# Reshaping a nanobody against an AlpA family regulator

The surface this nanobody covers is mostly helical: a patch of leucine and methionine side chains, bordered by acidic residues, an asparagine and a lysine on a loop. It belongs to an AlpA family transcriptional regulator from Pelomonas saccharophila. Every structure and every change in binding here comes from computation, not experiment.

Target sequence: METLLSAQEVAALLKVSLRKFEQMVKDGKAPPHIRLGRLRRWPVEEVNEWMDERLREGAGAPHVGEEEN

Starting nanobody: QVQLVESGGGLVQAGGSLRLSCAASRRTIIFYNMAWFRQAPGKEREFVAKIDSDDGSTTYGDSVKGRFTISRDNAEYLVYLQMDSLKPEDTAVYYCAAGLNIRSIDREPNVLYWGQGTQVTVSS

Modelled complex:
């Protein structure tokens, strides 16, 4: 069953403040979301896909890009 | 979908030890808080141990404190449960679990991903 996350829940998962996450959304640098009326919701699998892509770019280091295979 | 697969279960005599492993199908698991639960026949599933994804701090259920140790290896995307001084009362199916909030992951409704479980049987 697909779980839908709030902005606060995604921010917690990504270990950033809600304010930082909102800026990422505004800048187009956040996982994709859907709208249910005025509510924004993030399907958890879309968040996982987004995180996986970021990990591929960072290759073993969350903070610093590393040598790719 | 993140899939969690437990291994290392089996039959062991009381006083013995086992090490359970939990493998995740996606490396994004490193962002999640992880926990172990267990369910004995005819009983509700109960919390065993949890480990914080951020600082690695651990918390244990009262019945296993001092005997069980949870740990994780983020480079290999693995979570372990080392079980020492096993008792017949530890007989159960053990489940790996992942969730968002360390404070609430010790409660079933707050678990996002469950493994299929591995049987541990402790004979007297």
């Amino acid at each position: 069953m697909e779980t839908l996350l709030s902005a606060q829940e995604v921010a917690a998962l990504l270990k950033v403040s809600l304010r930082k996450f909102e800026q990422m959304v505004k800048d187009g640098k956040a996982p994709p979301h859907i709208r249910l009326g005025r509510l924004r919701r993030w399907p958890v699998e879309e968040v996982n896909e987004w995180m996986d892509e970021r990990l591929r770019e960072g290759a073993g280091a969350p903070h610093v890009g590393e040598e790719e295979n | 979908q993140v899939q969690l697969v437990e291994s290392g279960g089996g039959l062991v005599q009381a006083g013995g030890s086992l090490r359970l492993s939990c493998a995740a199908s996606r490396r994004t698991i490193i962002f999640y808080n992880m926990a172990w639960f267990r369910q004995a026949p005819g009983k509700e599933r109960e919390f065993v141990a949890k480990i914080d994804s951020d600082d690695g701090s651990t918390t244990y259920g009262d019945s296993v404190k001092g005997r069980f140790t949870i740990s994780r290896d983020n480079a290999e995307y693995l979570v372990y449960l080392q079980m020492d001084s096993l008792k017949p009362e530890d007989t159960a199916v053990y489940y790996c679990a992942a969730g968002l909030n360390i404070r609430s992951i010790d409660r079933e409704p707050n678990v996002l991903y469950w493994g299929q479980g591995t049987q541990v049987t402790v004979s007297s």

Numbering runs sequentially along each chain, with no antibody scheme. Swaps are always in the binder, and each mutant is built on and compared with the current lead, which at first is the starting nanobody.

Mutant 1. F31M/D54N changes CDR1 and CDR2. F31 rests on the target's L13, M51 and L55 and makes a backbone hydrogen bond to K15, which D54 also touches. This mutant is predicted to bind more avidly than the starting nanobody, and becomes the current lead. M31 lies against target L13, V47, N48 and M51, N54 stays beside K15, and binder T28 gains a hydrogen bond to N48. Flexible methionine may fit the patch better than a rigid ring, though either swap could be responsible.

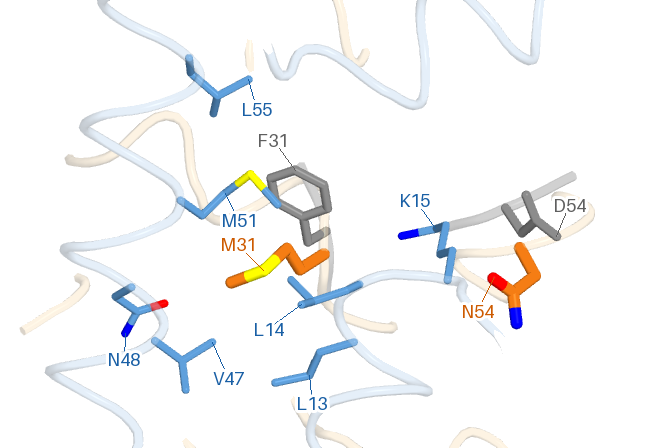
F31M/D54N near target L13, K15, V47 and M51, with old side chains in gray, new ones in orange and target residues in blue. Only one of the repeated predictions is pictured each time, with dashes for its possible hydrogen bonds; the description keeps to bonds found in a majority of the models.

Mutant 2. R27S/Y113R replaces a CDR1 arginine that pairs with target D52 and touches L55 and R56, plus a CDR3 tyrosine that hydrogen-bonds to N48. The pair is predicted to be highly detrimental to binding. No reliable complex emerges, perhaps because serine is too short and lacks the charge to engage D52.

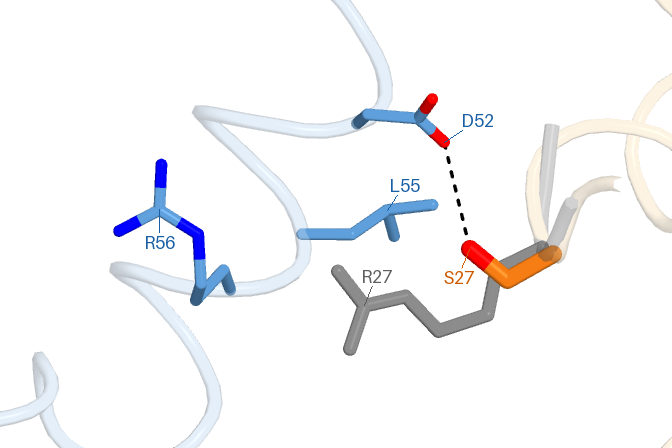
R27S beside target D52, L55 and R56.

Mutant 3. T28K/N54E alters T28, which hydrogen-bonds to target N48 and touches M51 and D52, and N54, which sits against K15. Versus the current lead, this is expected to be a much weaker binder. Both new charges look complementary to their neighbors, yet the model cannot place the nanobody with confidence, and the contacts do not say why.

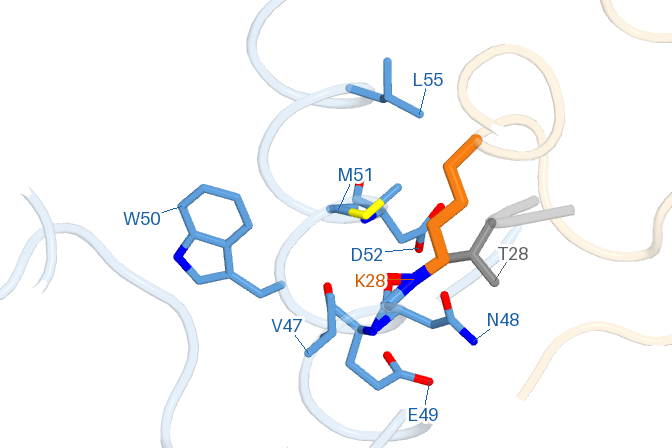
T28K with target N48, M51, D52 and L55.

Mutant 4. M31V acts alone on the methionine nestled among target L13, V47, N48 and M51. Predicted affinity falls sharply, and no dependable binding mode remains. Valine is hydrophobic too, but short and branched near the backbone, so it probably lacks the reach of methionine or phenylalanine.

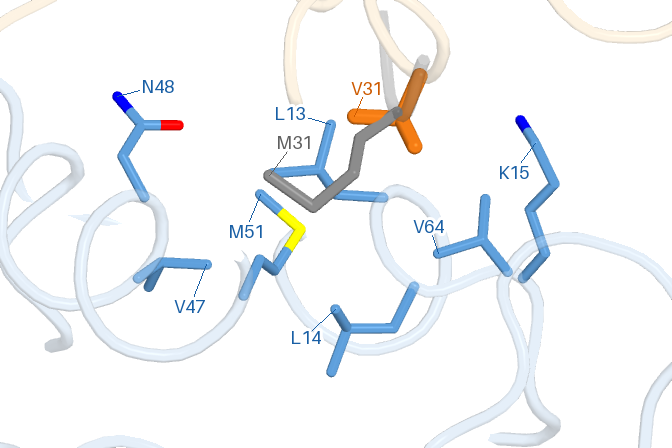
M31V among target L13, V47, N48 and M51.

Mutant 5. R26K/R27N/Y32D changes three CDR1 residues. R26 forms salt bridges with target E45 and D52, R27 also pairs with D52, and Y32 lies on L13 while hydrogen-bonding to N48. In the model, this mutant performs far worse than the current lead and finds no clear placement. Losing a positive charge and adding a negative one near an acidic helix could be to blame, as could losing the ring.

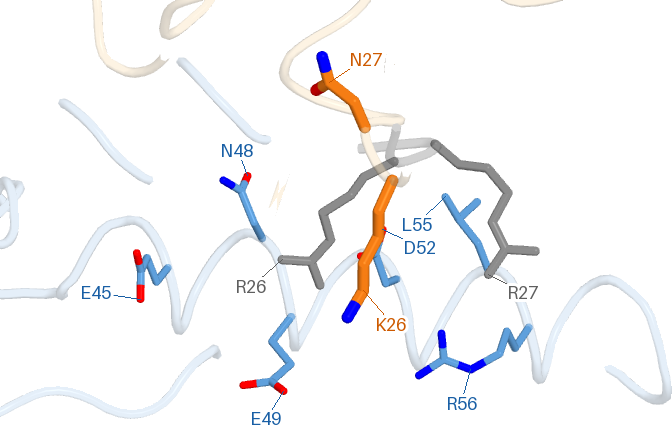
R26K/R27N near target E45, E49, D52 and R56.

Mutant 6. R26K/Y32V revisits the arginine facing target E45 and D52 and the tyrosine spanning L13 and N48. It is a large predicted loss for binding, with no trustworthy pose. Charge is conserved this time, which casts suspicion on the missing tyrosine, although lysine may also be a poor stand-in for arginine.

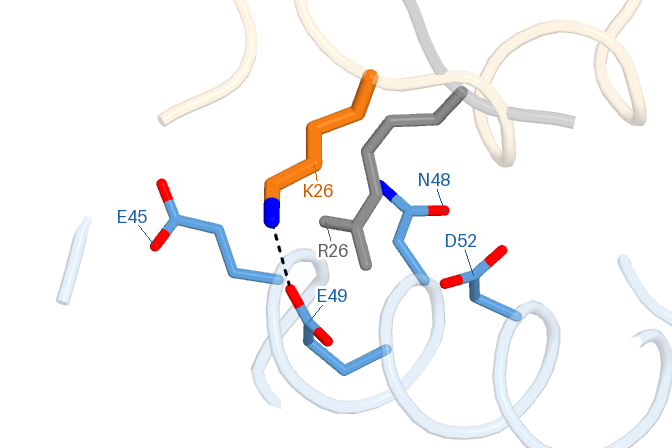
R26K near target E45, E49 and D52.

Mutant 7. Y32I/Y113H replaces two tyrosines that hydrogen-bond to target N48, the first of which also touches L13. The mutant is expected to bind far less avidly than the current lead, and its position on the target is unresolved. Isoleucine offers no side-chain hydrogen bond, and histidine may be too short to supply one.

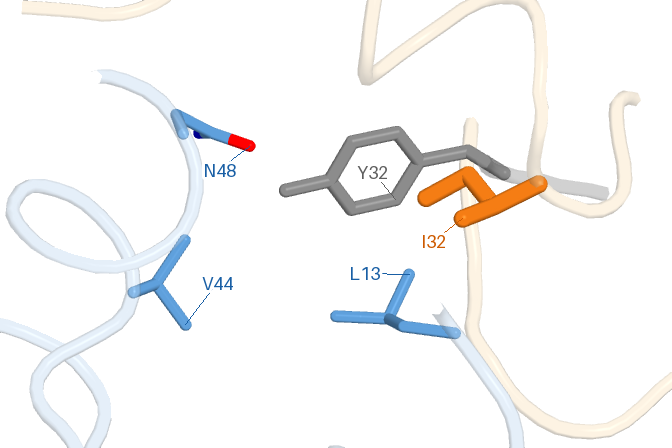
Y32I with target L13, V44 and N48.

Mutant 8. S53D changes a CDR2 serine that only grazes target K15. The swap is predicted to be detrimental to binding. An acid beside a lysine sounds attractive, but no convincing complex forms. The cost of stripping water from a carboxylate may outweigh the attraction.

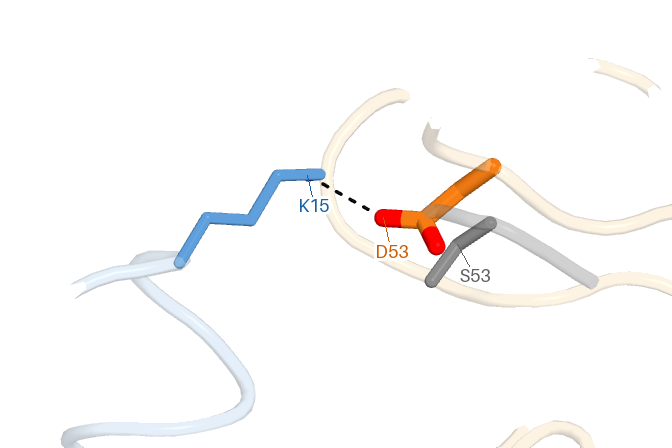
S53D next to target K15.

Mutant 9. T28P/Y113M removes two more side chains that hydrogen-bond to target N48, with T28 also touching M51 and D52. This is modelled as about as good a binder as the current lead, which stays in place. P28 still rests on N48, M51 and D52, while M113 makes no lasting contact. Binder M31 shifts from target L13 to L14, and binder L100 picks up E9. Both hydrogen bonds seem dispensable, at least together with these adjustments.

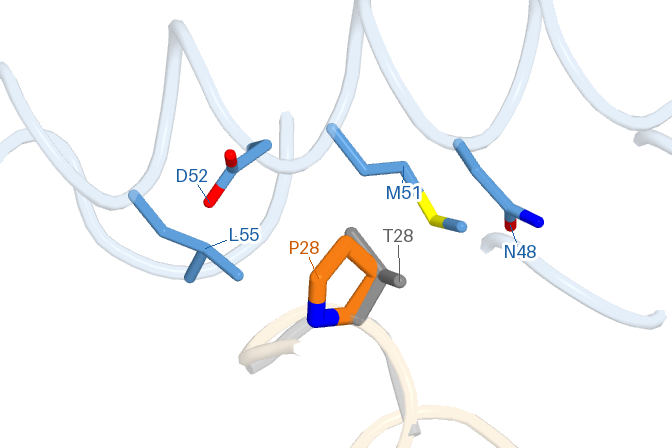
T28P against target N48, M51 and D52.

Mutant 10. S53Y puts an aromatic ring in place of the serine brushing target K15. Predicted affinity drops steeply, and the model settles on no credible arrangement. The position may simply have too little room.

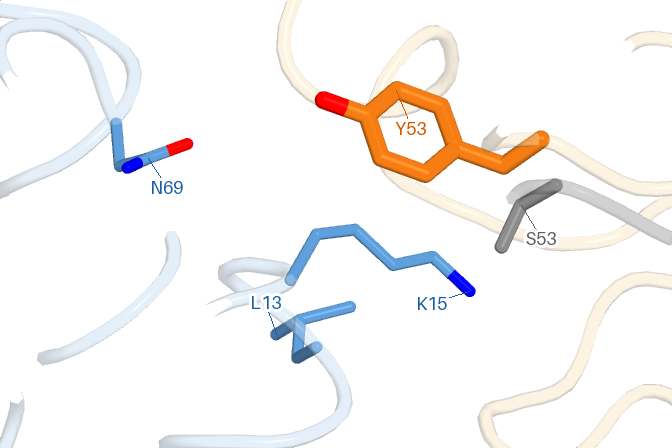
S53Y near target L13 and K15.

Mutant 11. N101P changes a CDR3 asparagine with no consistent target contact. The mutant performs better in the prediction and becomes the current lead. P101 sits on target A12 and L13, binder L100 gains contact with E9, and binder R103 forms a salt bridge with E9. Proline adds a small nonpolar surface and may stiffen the loop in a shape that presents its neighbors well.

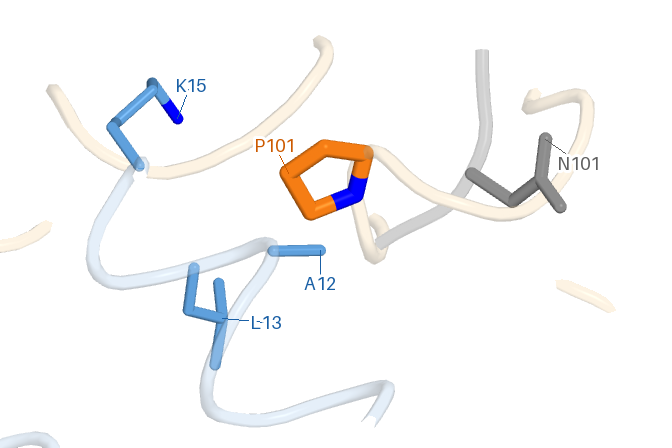
N101P by target A12, L13 and K15, with the old binder overlaid on the new pose.

Mutant 12. Y32P/I102V/Y113F alters both tyrosines bonded to target N48, along with I102, which covers Q8, E9 and A12. The combination is a heavy predicted loss for binding and yields no reliable structure. Since position 113 has already tolerated losing its hydroxyl, proline at 32 is a likelier culprit, though trimming I102 could contribute.

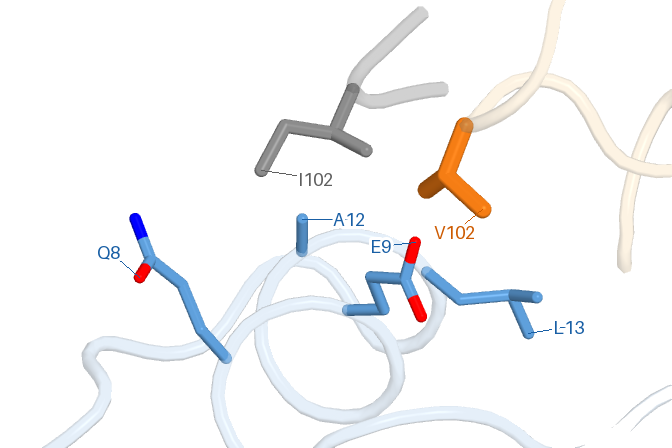
I102V beside target Q8, E9 and A12.

Mutant 13. T28M/R103K/D106E changes the threonine on target N48, M51 and D52, the arginine paired with E9, and a CDR3 aspartate with no regular contact. This mutant is predicted to bind far more avidly and takes over as the current lead. K103 keeps the E9 salt bridge, while neither M28 nor E106 holds a contact. Binder R26 trades its salt bridges for packing on target L55, and binder R27 moves off L55 onto N48 and D52. CDR1 may be better seated, but the contacts do not explain so large a gain or single out a swap.

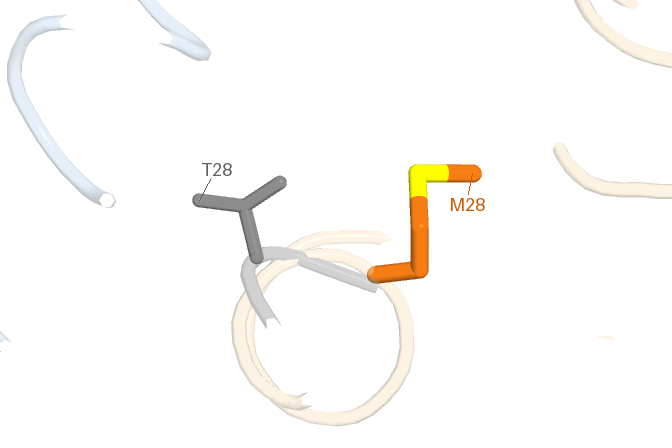
T28M, with the old binder overlaid on the new pose and no target residue close enough to draw.

Mutant 14. R27K/M31Y/I102S changes R27, on target N48 and D52; M31, on L13, V47, M51 and K15; and I102, on Q8 and E9. The set is predicted to be neutral for binding, so the current lead stands. The pose shifts, and Y31 spreads across target L13, L14, K15, M51 and L55. K27 touches L55 and makes a backbone hydrogen bond to D52, binder R26 takes over the D52 salt bridge, and S102 only skims E9 and A12. Gains and losses may cancel.

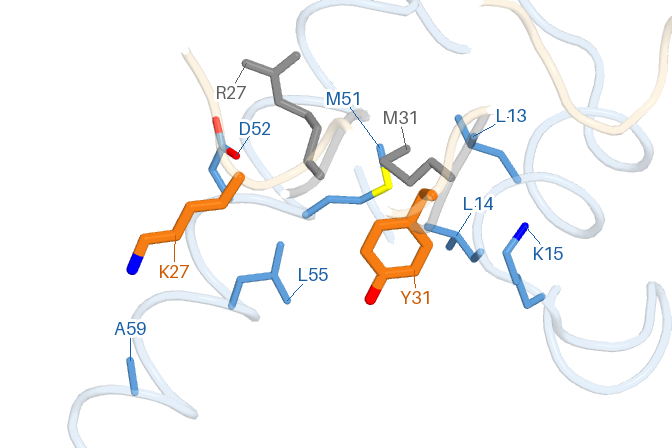
M31Y/R27K near target L13, K15, M51, D52 and L55.

Mutant 15. Y32F/P101W/L112F alters the tyrosine on target L13 and N48, the proline on A12 and L13, and a CDR3 leucine on T3. Versus the current lead, it is computed to be a far weaker binder, with no well-defined pose. Phenylalanine cannot keep the hydrogen bond to N48, and the two enlarged side chains may crowd the interface.

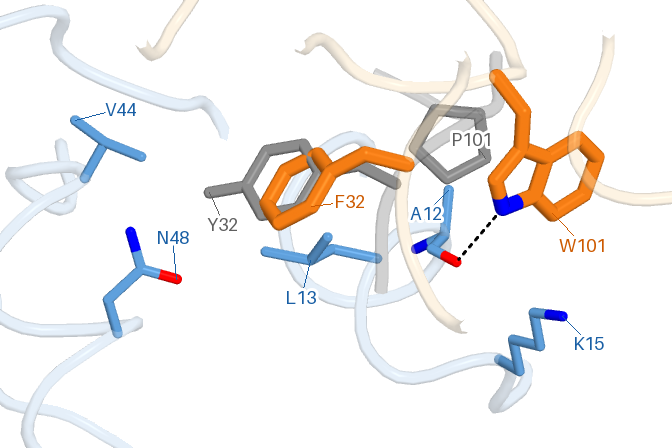
Y32F/P101W near target A12, L13 and N48.

Mutant 16. S53E replaces the serine, which now hydrogen-bonds to target K15. Predicted affinity decreases. E53 does form a salt bridge with K15, but binder N54 loses its packing there, the backbone hydrogen bond to K15 passes from binder M31 to I30, and Y32 loses its packing on N48. The new pair apparently fails to pay for the disturbance.

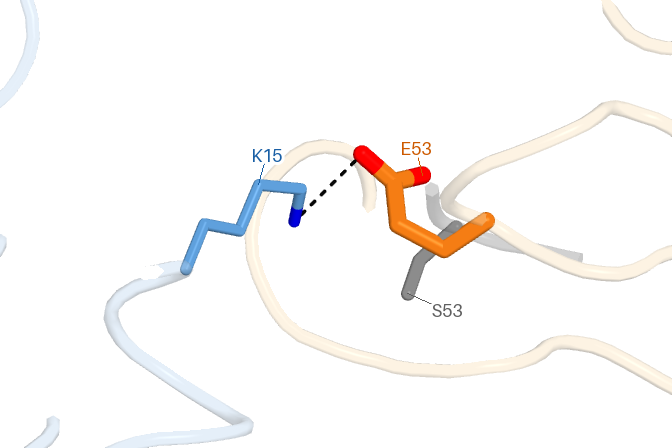
S53E next to target K15.

The best design overall is mutant 13, which carries T28M/F31M/D54N/N101P/R103K/D106E. It is predicted to bind far better than the starting nanobody, with a confidently modelled interface.

Final nanobody: QVQLVESGGGLVQAGGSLRLSCAASRRMIIMYNMAWFRQAPGKEREFVAKIDSNDGSTTYGDSVKGRFTISRDNAEYLVYLQMDSLKPEDTAVYYCAAGLPIKSIEREPNVLYWGQGTQVTVSS

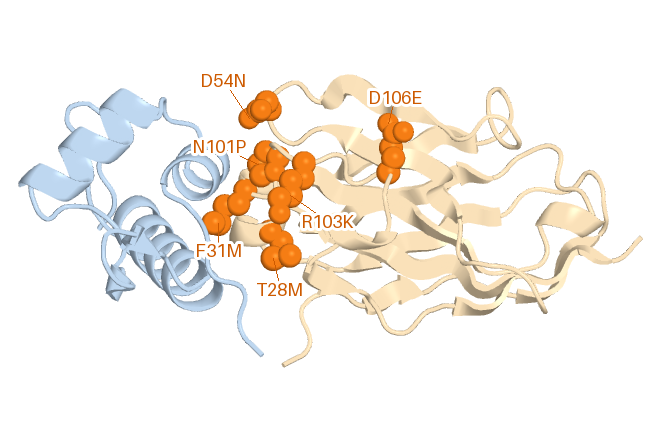
The whole final complex, with the target in pale blue, the binder in pale orange and side chains that differ from the start as orange spheres.

For this target, the predictions favor nonpolar cover over L13 and its neighbors: a long side chain such as methionine at binder position 31, leucine at 100 and proline at 101. Tyrosine at 32, spanning target L13 and N48, looks worth keeping, since every mutant lacking it fares badly, though each also carries other swaps. Around the edge, the favored designs place positive side chains at 27 and 103, facing target D52 and E9, and small, neutral polar ones at 53 and 54, beside K15. Positions 28 and 113 appear more forgiving. The predictions argue against valine at 31, against acids or bulk at 53, and against assuming that an extra salt bridge will help.